Fitting a nanobody to an archaeal TusA family sulfurtransferase

How does a protein cover an oily patch that has charges all around it? Nonpolar side chains gain from leaving water, while charged and polar groups pay for burial unless they find new partners. The site considered here, on a TusA family sulfurtransferase from Archaea, sets leucine, valine and proline beside lysine, glutamate and glutamine. The binder is a nanobody of 114 residues. All structures and binding effects described here, however reasonable they look, are computed rather than measured.

Target sequence: MNIIDVRGDICPVPLLKCVKEIKKMKKGEILVVISDHPPAKRSIPIEMTEQGHKFKIYEKGPEFKIEIVVS

Starting nanobody: QVQLQESGGGLVQAGGSLRLSCAASGSSISNLAVGWYRQAPGKQREFVAISDDEIADYAGSVKGRFTISRDNAKNTVYLQMNSLEPEDTAVYYCNVQYDGREYWGQGTQVTVSA

This is the structural model for those sequences.
Amino acid sequence: MNIIDVRGDICPVPLLKCVKEIKKMKKGEILVVISDHPPAKRSIPIEMTEQGHKFKIYEKGPEFKIEIVVS
Amino acid sequence: QVQLQESGGGLVQAGGSLRLSCAASGSSISNLAVGWYRQAPGKQREFVAISDDEIADYAGSVKGRFTISRDNAKNTVYLQMNSLEPEDTAVYYCNVQYDGREYWGQGTQVTVSA
Repeated sequence: MNIIDVRGDICPVPLLKCVKEIKKMKKGEILVVISDHPPAKRSIPIEMTEQGHKFKIYEKGPEFKIEIVVS
Repeated sequence: QVQLQESGGGLVQAGGSLRLSCAASGSSISNLAVGWYRQAPGKQREFVAISDDEIADYAGSVKGRFTISRDNAKNTVYLQMNSLEPEDTAVYYCNVQYDGREYWGQGTQVTVSA
């Protein structure tokens, strides 16, 4: 399981870091992305869906986590 | 402080091509991620393409048709848009994160007619 903390990052960086980390990962591995930038809550799931990965979003106050299973 | 200026938009028929430019000043784009986003009237701004010095990535709706590239010597990022469709009609913006802040250009209009 890999964790990237992109709190404090804003467009276009959260998505870039997510894509770069997934390129290093194998099918079945889990990436957790921690963000506080609301636009990333929409753009990351759209890109993950297009790449065929499953994900869940968890919110706590101003932060959210996206748990991605690499396909 | 970074300033971004998009150019290259216009009116084009479906199936046509345009090349957008994002010229940066105030800081070098070397080692920076540069993104392209677009916003059609009445819709939320959506991701189109992103690159840094190592990788490029694309929204699924534009893969195979759009290509992002960069010329660090000219401090400029390009978006080559081929096989344009009416659904690509939008204002296109580039952006960067620099020094903890996001910077956006003013946008360039792309209109694709049937």

Numbering is sequential along each chain and follows no antibody scheme. In the starting model, the binder's CDR3 loop meets target residues Asp9 to Val13, its CDR2 loop lies against the target helix bearing Leu16, Val19 and Lys20, and its framework reaches target Leu15, Arg42 and Glu50. Each variant is made from, and compared with, the working design, meaning the best nanobody so far.

What does Glu102Lys, a charge reversal in CDR3, do to the starting design?

Prediction: The modelled interface deteriorates sharply, and the starting design stays. Binder Glu102 rests against target Ile10, whereas the lysine variant cannot be placed reliably on the target. A positive charge may be unwelcome beside this loop, but the original contact does not explain so large an effect.

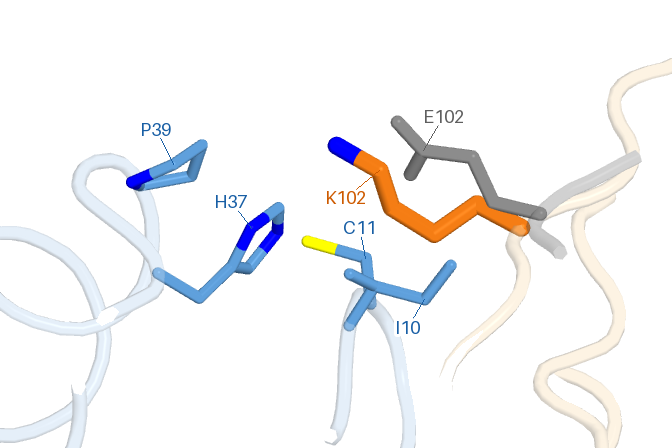
Glu102Lys laid onto the earlier pose near target Ile10, Cys11, His37 and Pro39, with the old side chain gray, the new one orange and target residues blue. The close-ups each come from a single predicted structure, whose polar contacts are dashed; a bond that most other predictions lack is treated as absent in the text.

What happens when Ile50Tyr and Asp52Met enter CDR2 together?

Prediction: There is a large deterioration, and neither is kept. Binder Ile50 lies against target Pro12 and Leu16, while binder Asp52 touches that leucine and forms a salt bridge with target Lys20. The variant has no dependable binding geometry. Tyrosine may be too bulky, and methionine cannot form the salt bridge, but their effects cannot be separated.

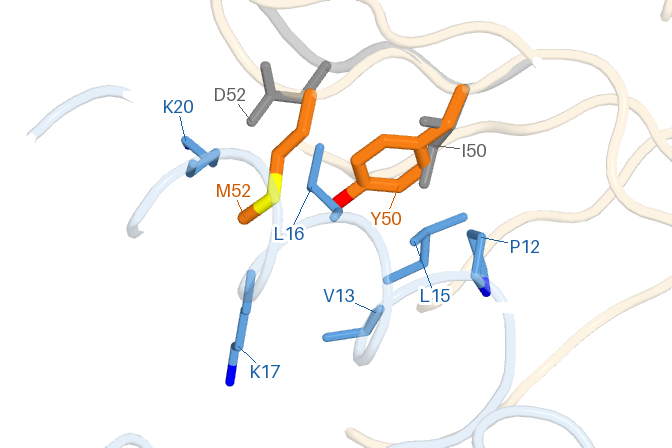
Ile50Tyr and Asp52Met superimposed on the earlier pose, near target Pro12, Leu16 and Lys20.

How does the design respond to Ile50Val in CDR2 with Val96Met in CDR3?

Prediction: The modelled interface improves greatly, and both substitutions join the working design. Though a carbon smaller than isoleucine, binder Val50 still covers target Pro12 and Leu16. Binder residue 96 only grazes target Cys11 and Pro12, before and after. Elsewhere, binder Asp57 gains a hydrogen bond to target Gln51. The smaller side chain may let CDR2 settle more comfortably, although this variant cannot assign the gain to either substitution.

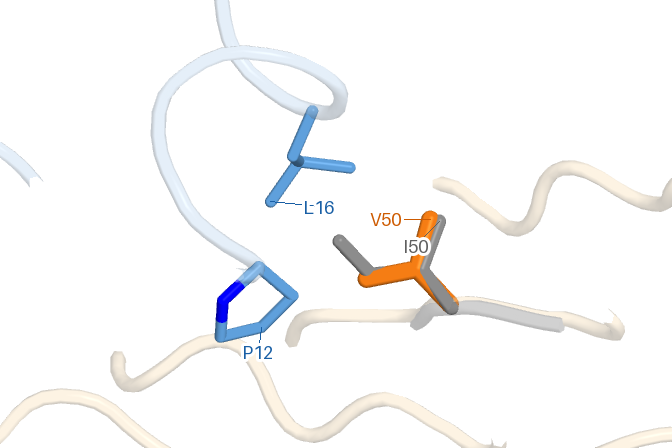
Ile50Val beside target Pro12 and Leu16.

What follows from Ile55Asp, which puts a negative charge in CDR2?

Prediction: The modelled interface deteriorates severely, so isoleucine stays. Binder Ile55 lies across target Leu16, Lys20 and Lys23. Aspartate forms salt bridges with the lysines, and the backbone of binder Ala56 gains a hydrogen bond to target Lys23, but the side chain now packs only against target Lys20. Binder Tyr37 also leaves target Pro12, and binder Asp57 loses its bond to target Gln51. Ion pairs that compete with water probably cannot repay the lost nonpolar contact.

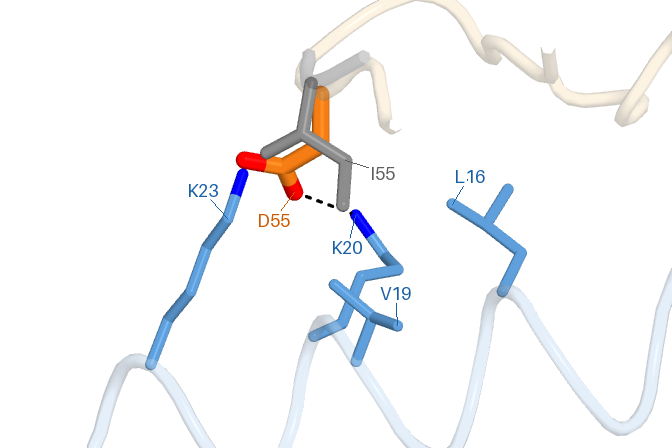
Ile55Asp among target Leu16, Val19, Lys20 and Lys23.

What is the effect of Ile55Thr in CDR2 combined with Asn95Phe in CDR3?

Prediction: A steep deterioration follows, and the pair is dropped. No trustworthy arrangement of the complex emerges. Threonine offers less nonpolar surface than binder Ile55 presents to target Leu16, Lys20 and Lys23. Binder Asn95 touches target Pro12 and hydrogen-bonds to the backbone of target Cys11, a bond that a phenylalanine side chain cannot make. Either change could be responsible.

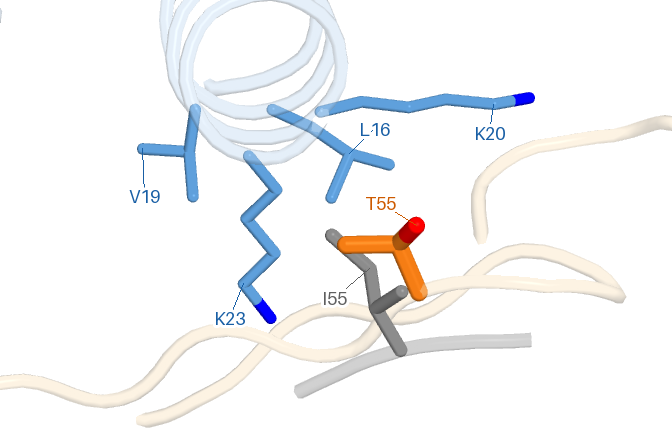
Ile55Thr with target Leu16, Val19, Lys20 and Lys23.

How does Ile55Leu, an exchange of isomers, fare?

Prediction: The modelled interface deteriorates, leaving the working design as it is. Leucine still reaches target Lys20 and Lys23 but loses target Leu16, and the bond from binder Asp57 to target Gln51 disappears. Since size and oiliness hardly change, the position of the branch seems to matter: isoleucine branches nearer the backbone, which may be what brings it against the target's leucine.

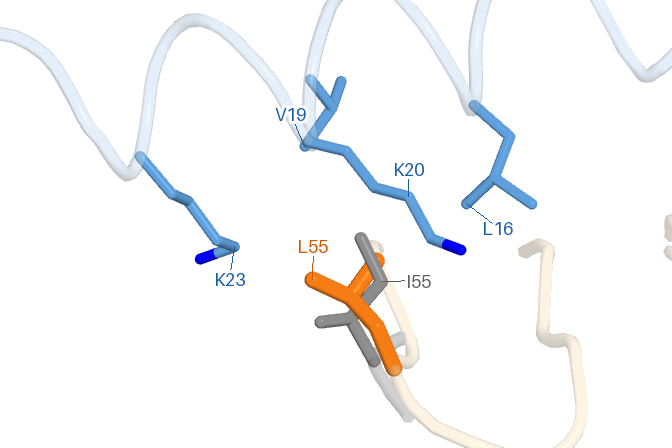
Ile55Leu alongside target Leu16, Val19, Lys20 and Lys23.

What does Asp57Tyr do in CDR2?

Prediction: The modelled interface improves, and Tyr57 is carried forward. The binder's aspartate touches target Val19 and hydrogen-bonds to target Gln51, but sits near the like charge of target Glu47. Tyrosine packs against all of these and hydrogen-bonds to the glutamate and glutamine. Binder Phe47 also gains contact with target Glu47, and binder Glu54 with target Lys20. Relief of repulsion and broader packing probably both help.

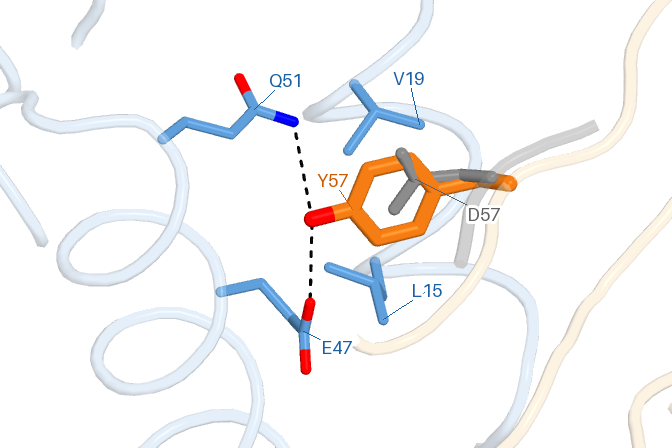
Asp57Tyr with target Leu15, Val19, Glu47 and Gln51.

What results from pairing Tyr57Phe with Ala59Ser, both in CDR2?

Prediction: The modelled interface is essentially unchanged, so the working design keeps Tyr57 and Ala59. Phenylalanine gives up tyrosine's hydrogen bonds but retains the packing against target Val19, Glu47 and Gln51, adding target Leu15. Binder Ala59 only brushes target Glu47, whereas serine hydrogen-bonds to target Glu50. Either the ring matters more than its hydroxyl, or the serine makes up for the loss.

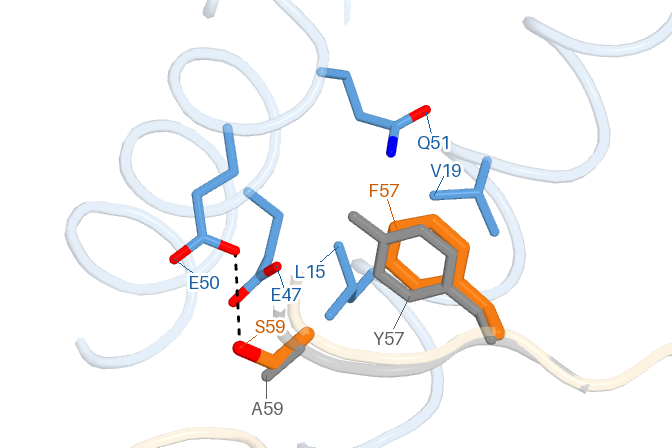
Tyr57Phe and Ala59Ser with target Leu15, Val19, Glu47, Glu50 and Gln51.

How does Ile55Asp behave now that the binder carries Tyr57?

Prediction: Again the modelled interface deteriorates sharply, and Ile55 remains. Salt bridges to target Lys20 and Lys23 replace the packing against those lysines and target Leu16. Packing is also lost between binder Glu54 and target Lys20, binder Tyr57 and target Gln51, and binder Asn95 and target Pro12. The repeat suggests that, at this position, the lysines' hydrocarbon stems are more useful than their charged tips.

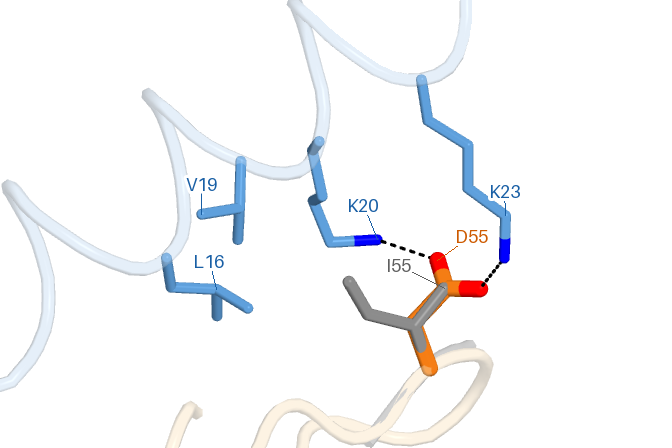
Ile55Asp next to target Leu16, Val19, Lys20 and Lys23.

What comes of Tyr57Gln, which exchanges the ring for an amide?

Prediction: The deterioration is large, and tyrosine is retained. Glutamine still touches target Val19 and Glu47 and hydrogen-bonds to the latter, but no longer engages target Gln51. Binder Phe47 loses target Glu47, and the backbone of binder Arg45 loses its bond to target Arg42. A neutral hydrogen-bonding group is apparently no replacement for a broad, rigid ring.

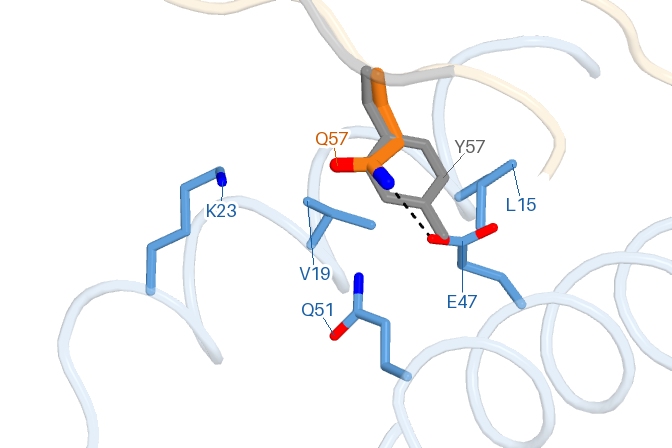
Tyr57Gln near target Leu15, Val19, Lys23, Glu47 and Gln51.

What if Tyr57Leu is combined with Arg101His in CDR3?

Prediction: The modelled interface deteriorates greatly, and both are discarded. Leucine contacts target Leu15, Val19 and Glu47, but lacks tyrosine's hydrogen bonds and its reach to target Gln51. Binder Phe47 again loses target Glu47. Binder residue 101 scarcely meets target Ile10 in either form. The contacts point toward the missing ring, though the histidine may share the blame.

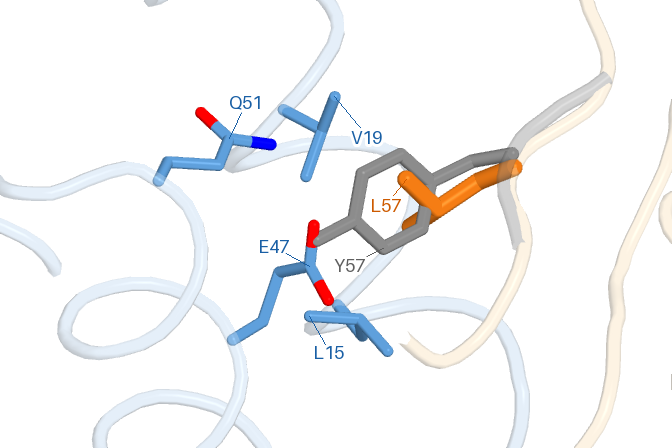
Tyr57Leu beside target Leu15, Val19, Glu47 and Gln51.

What difference does Ala59Val make in CDR2?

Prediction: The modelled interface deteriorates, so alanine stays. Binder Ala59 skims target Glu47, and valine makes only glancing contact with target Glu47 and Glu50. Nonpolar bulk may be awkward beside these carboxylates, but such faint contacts offer no firm explanation.

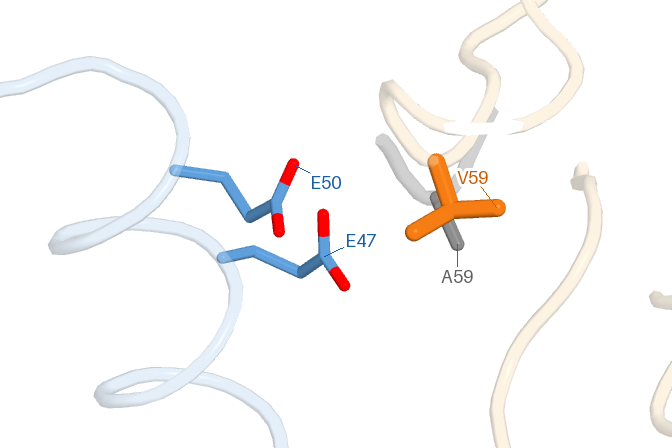
Ala59Val near target Glu47 and Glu50.

How does Met96Trp in CDR3 affect the complex?

Prediction: With tryptophan the modelled interface deteriorates, and Met96 is kept. Both side chains lie at the fringe of target Cys11 and Pro12, but neighbouring binder Asn95 now loses its packing against that proline. The large indole may act indirectly, by disturbing the base of CDR3.

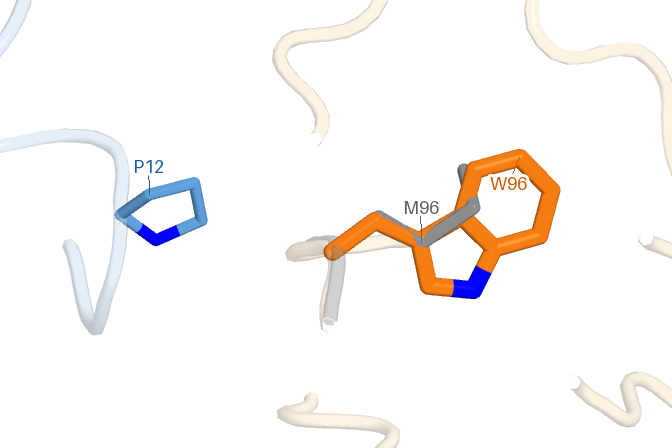
Met96Trp with target Pro12.

What happens when Val50Ala shortens this CDR2 side chain?

Prediction: The modelled interface deteriorates, and valine holds its place. Alanine still contacts target Pro12 and Leu16, and binder Tyr57 gains target Leu15. However, binder Asp52 parts from target Leu16, and binder Asn95 from target Pro12. A lone methyl group may fill this spot too poorly to support the surrounding packing.

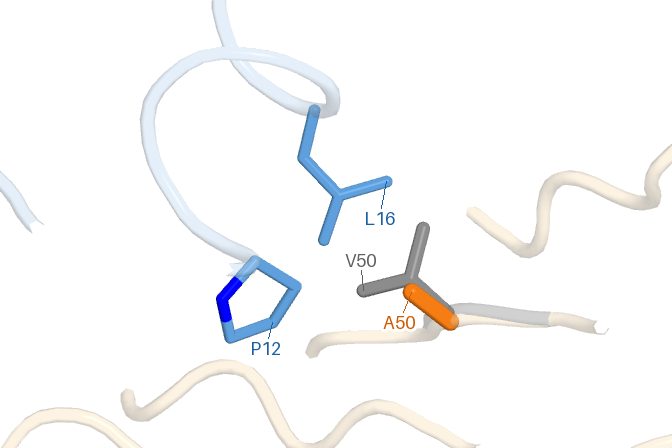
Val50Ala beside target Pro12 and Leu16.

What do Glu54Ala and Ala59Phe do together in CDR2?

Prediction: The modelled interface deteriorates heavily, and neither goes forward. Binder Glu54 lies against target Lys20 and forms a salt bridge with it, whereas alanine has no lasting contact. Binder Phe59 packs against target Glu50, where the original alanine only grazes target Glu47. The cost could come from the lost ion pair, from an oily ring beside a charge, or from both.

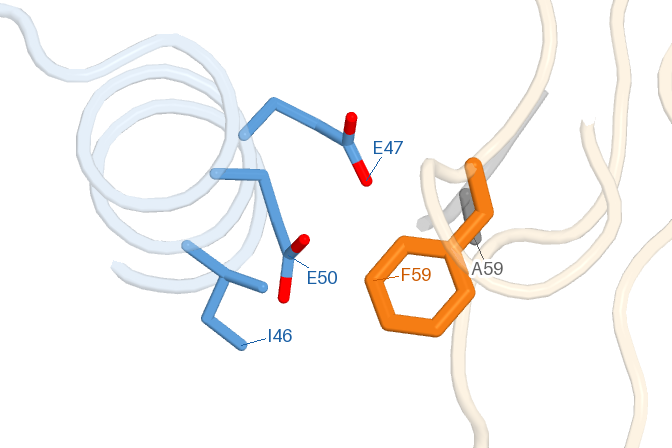
Ala59Phe with target Ile46, Glu47 and Glu50.

What is the outcome of Tyr58Ile in CDR2?

Prediction: The modelled interface improves, and Ile58 enters the working design. Neither side chain does more than brush target Glu47, but the backbone of nearby binder Gly60 gains a hydrogen bond to that glutamate. The benefit seems indirect, perhaps because a beta-branched residue adjusts the local backbone.

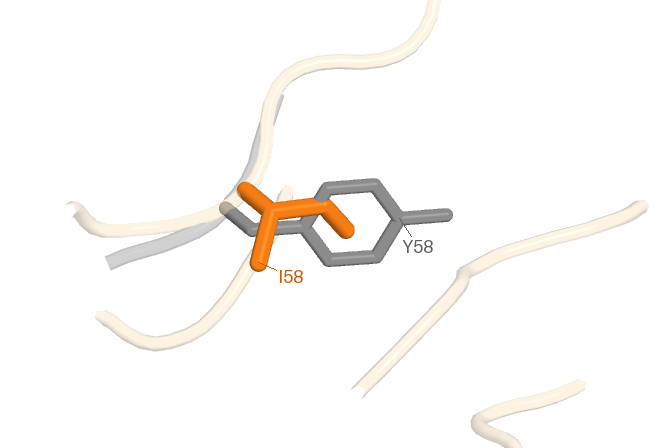
Tyr58Ile, with no target residue near enough to be drawn.

How does the design respond to Ala33Phe in CDR1?

Prediction: A severe deterioration results, so Ala33 remains. The alanine sits just at the edge of target Pro12, Val13 and Leu16. Phenylalanine presses against target Val13, Leu16 and Lys17, and the nanobody shifts. Binder Tyr37 trades its packing against target Cys11 and Pro12 for contact with target Ile10 and a hydrogen bond to the cysteine's backbone. Binder Phe47 gains target Pro12, while binder Gln44 loses its packing against target Arg42. The ring appears to win local contacts at the expense of the overall fit.

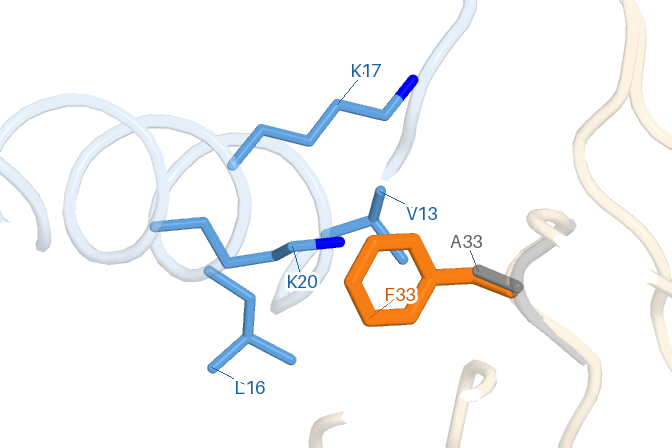
Ala33Phe, with the old binder laid onto the new pose, near target Val13, Leu16, Lys17 and Lys20.

What does Gly35Pro do in CDR1?

Prediction: The modelled interface deteriorates sharply, and glycine is retained. Binder Gly35 hardly reaches target Pro12. The new proline packs against it, as does binder Phe47, but binder Tyr37 loses target Cys11 and Pro12, and binder Gln44 no longer rests on target Arg42. Proline may crowd this spot or distort the binder's backbone.

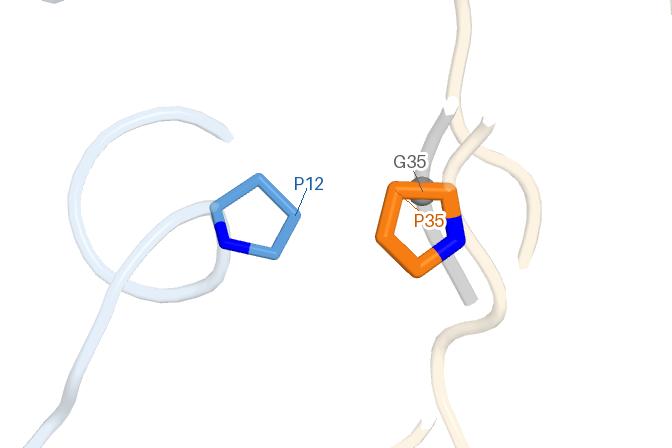
Gly35Pro next to target Pro12.

What follows from Val50Ile, which restores the starting residue at this CDR2 position?

Prediction: The modelled interface deteriorates, and Val50 stays. Both side chains contact target Pro12 and Leu16, so the contacts do not explain the difference. Because binder Met96 is unchanged, this variant isolates a preference for valine in the present background. Taken with the alanine result, it suggests a space best filled by an intermediate size.

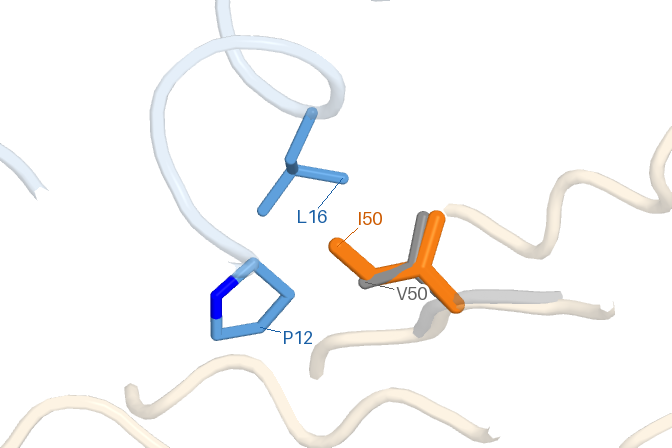
Val50Ile beside target Pro12 and Leu16.

The best design overall carries Ile50Val, Asp57Tyr, Tyr58Ile and Val96Met. Its modelled interface is greatly improved over the start and is predicted with confidence.

Final nanobody: QVQLQESGGGLVQAGGSLRLSCAASGSSISNLAVGWYRQAPGKQREFVAVSDDEIAYIAGSVKGRFTISRDNAKNTVYLQMNSLEPEDTAVYYCNMQYDGREYWGQGTQVTVSA

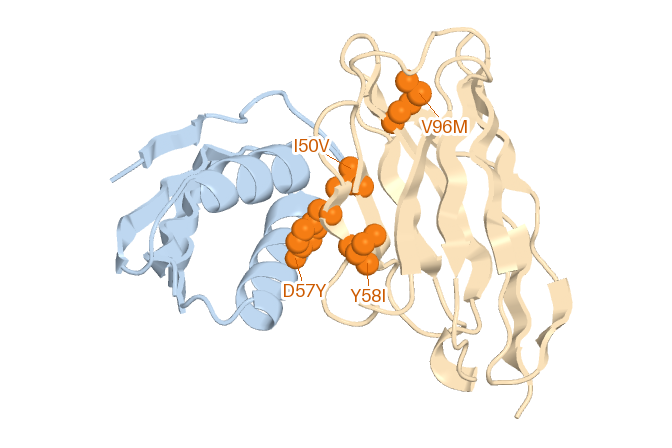
The whole final complex, with the target pale blue, the binder pale orange and the side chains that differ from the start as orange spheres.

What, then, does this target want from a binder? The predictions favor closely fitted nonpolar side chains in CDR2: valine at binder position 50 over target Pro12 and Leu16, and isoleucine at 55 across target Leu16, Lys20 and Lys23. At binder position 57 they favor an aromatic ring spanning target Val19, Glu47 and Gln51, either tyrosine or, when accompanied by Ser59, phenylalanine. Binder Ile58 seems to help indirectly, while the contribution of Met96 over valine remains unresolved.

Around this core, the favored model pairs binder Asp52 and Glu54 with target Lys20. Binder Asn95 and Gln97 hydrogen-bond to the backbone of the target's loop, and binder Glu102 to target His37. The binder's framework takes part too, with Tyr37 on target Cys11 and Pro12, Phe47 on target Leu15 and Glu47, and Gln44 and Arg45 at target Arg42. Most of these supporting residues are not tested singly.

The predictions favor keeping binder positions 33, 35 and 59 small, and disfavor tryptophan at 96, lysine at 102, and aspartate or glutamine at 57. They also weigh heavily against trading the nonpolar fit at binder position 55 for salt bridges, even with the target's lysines within reach.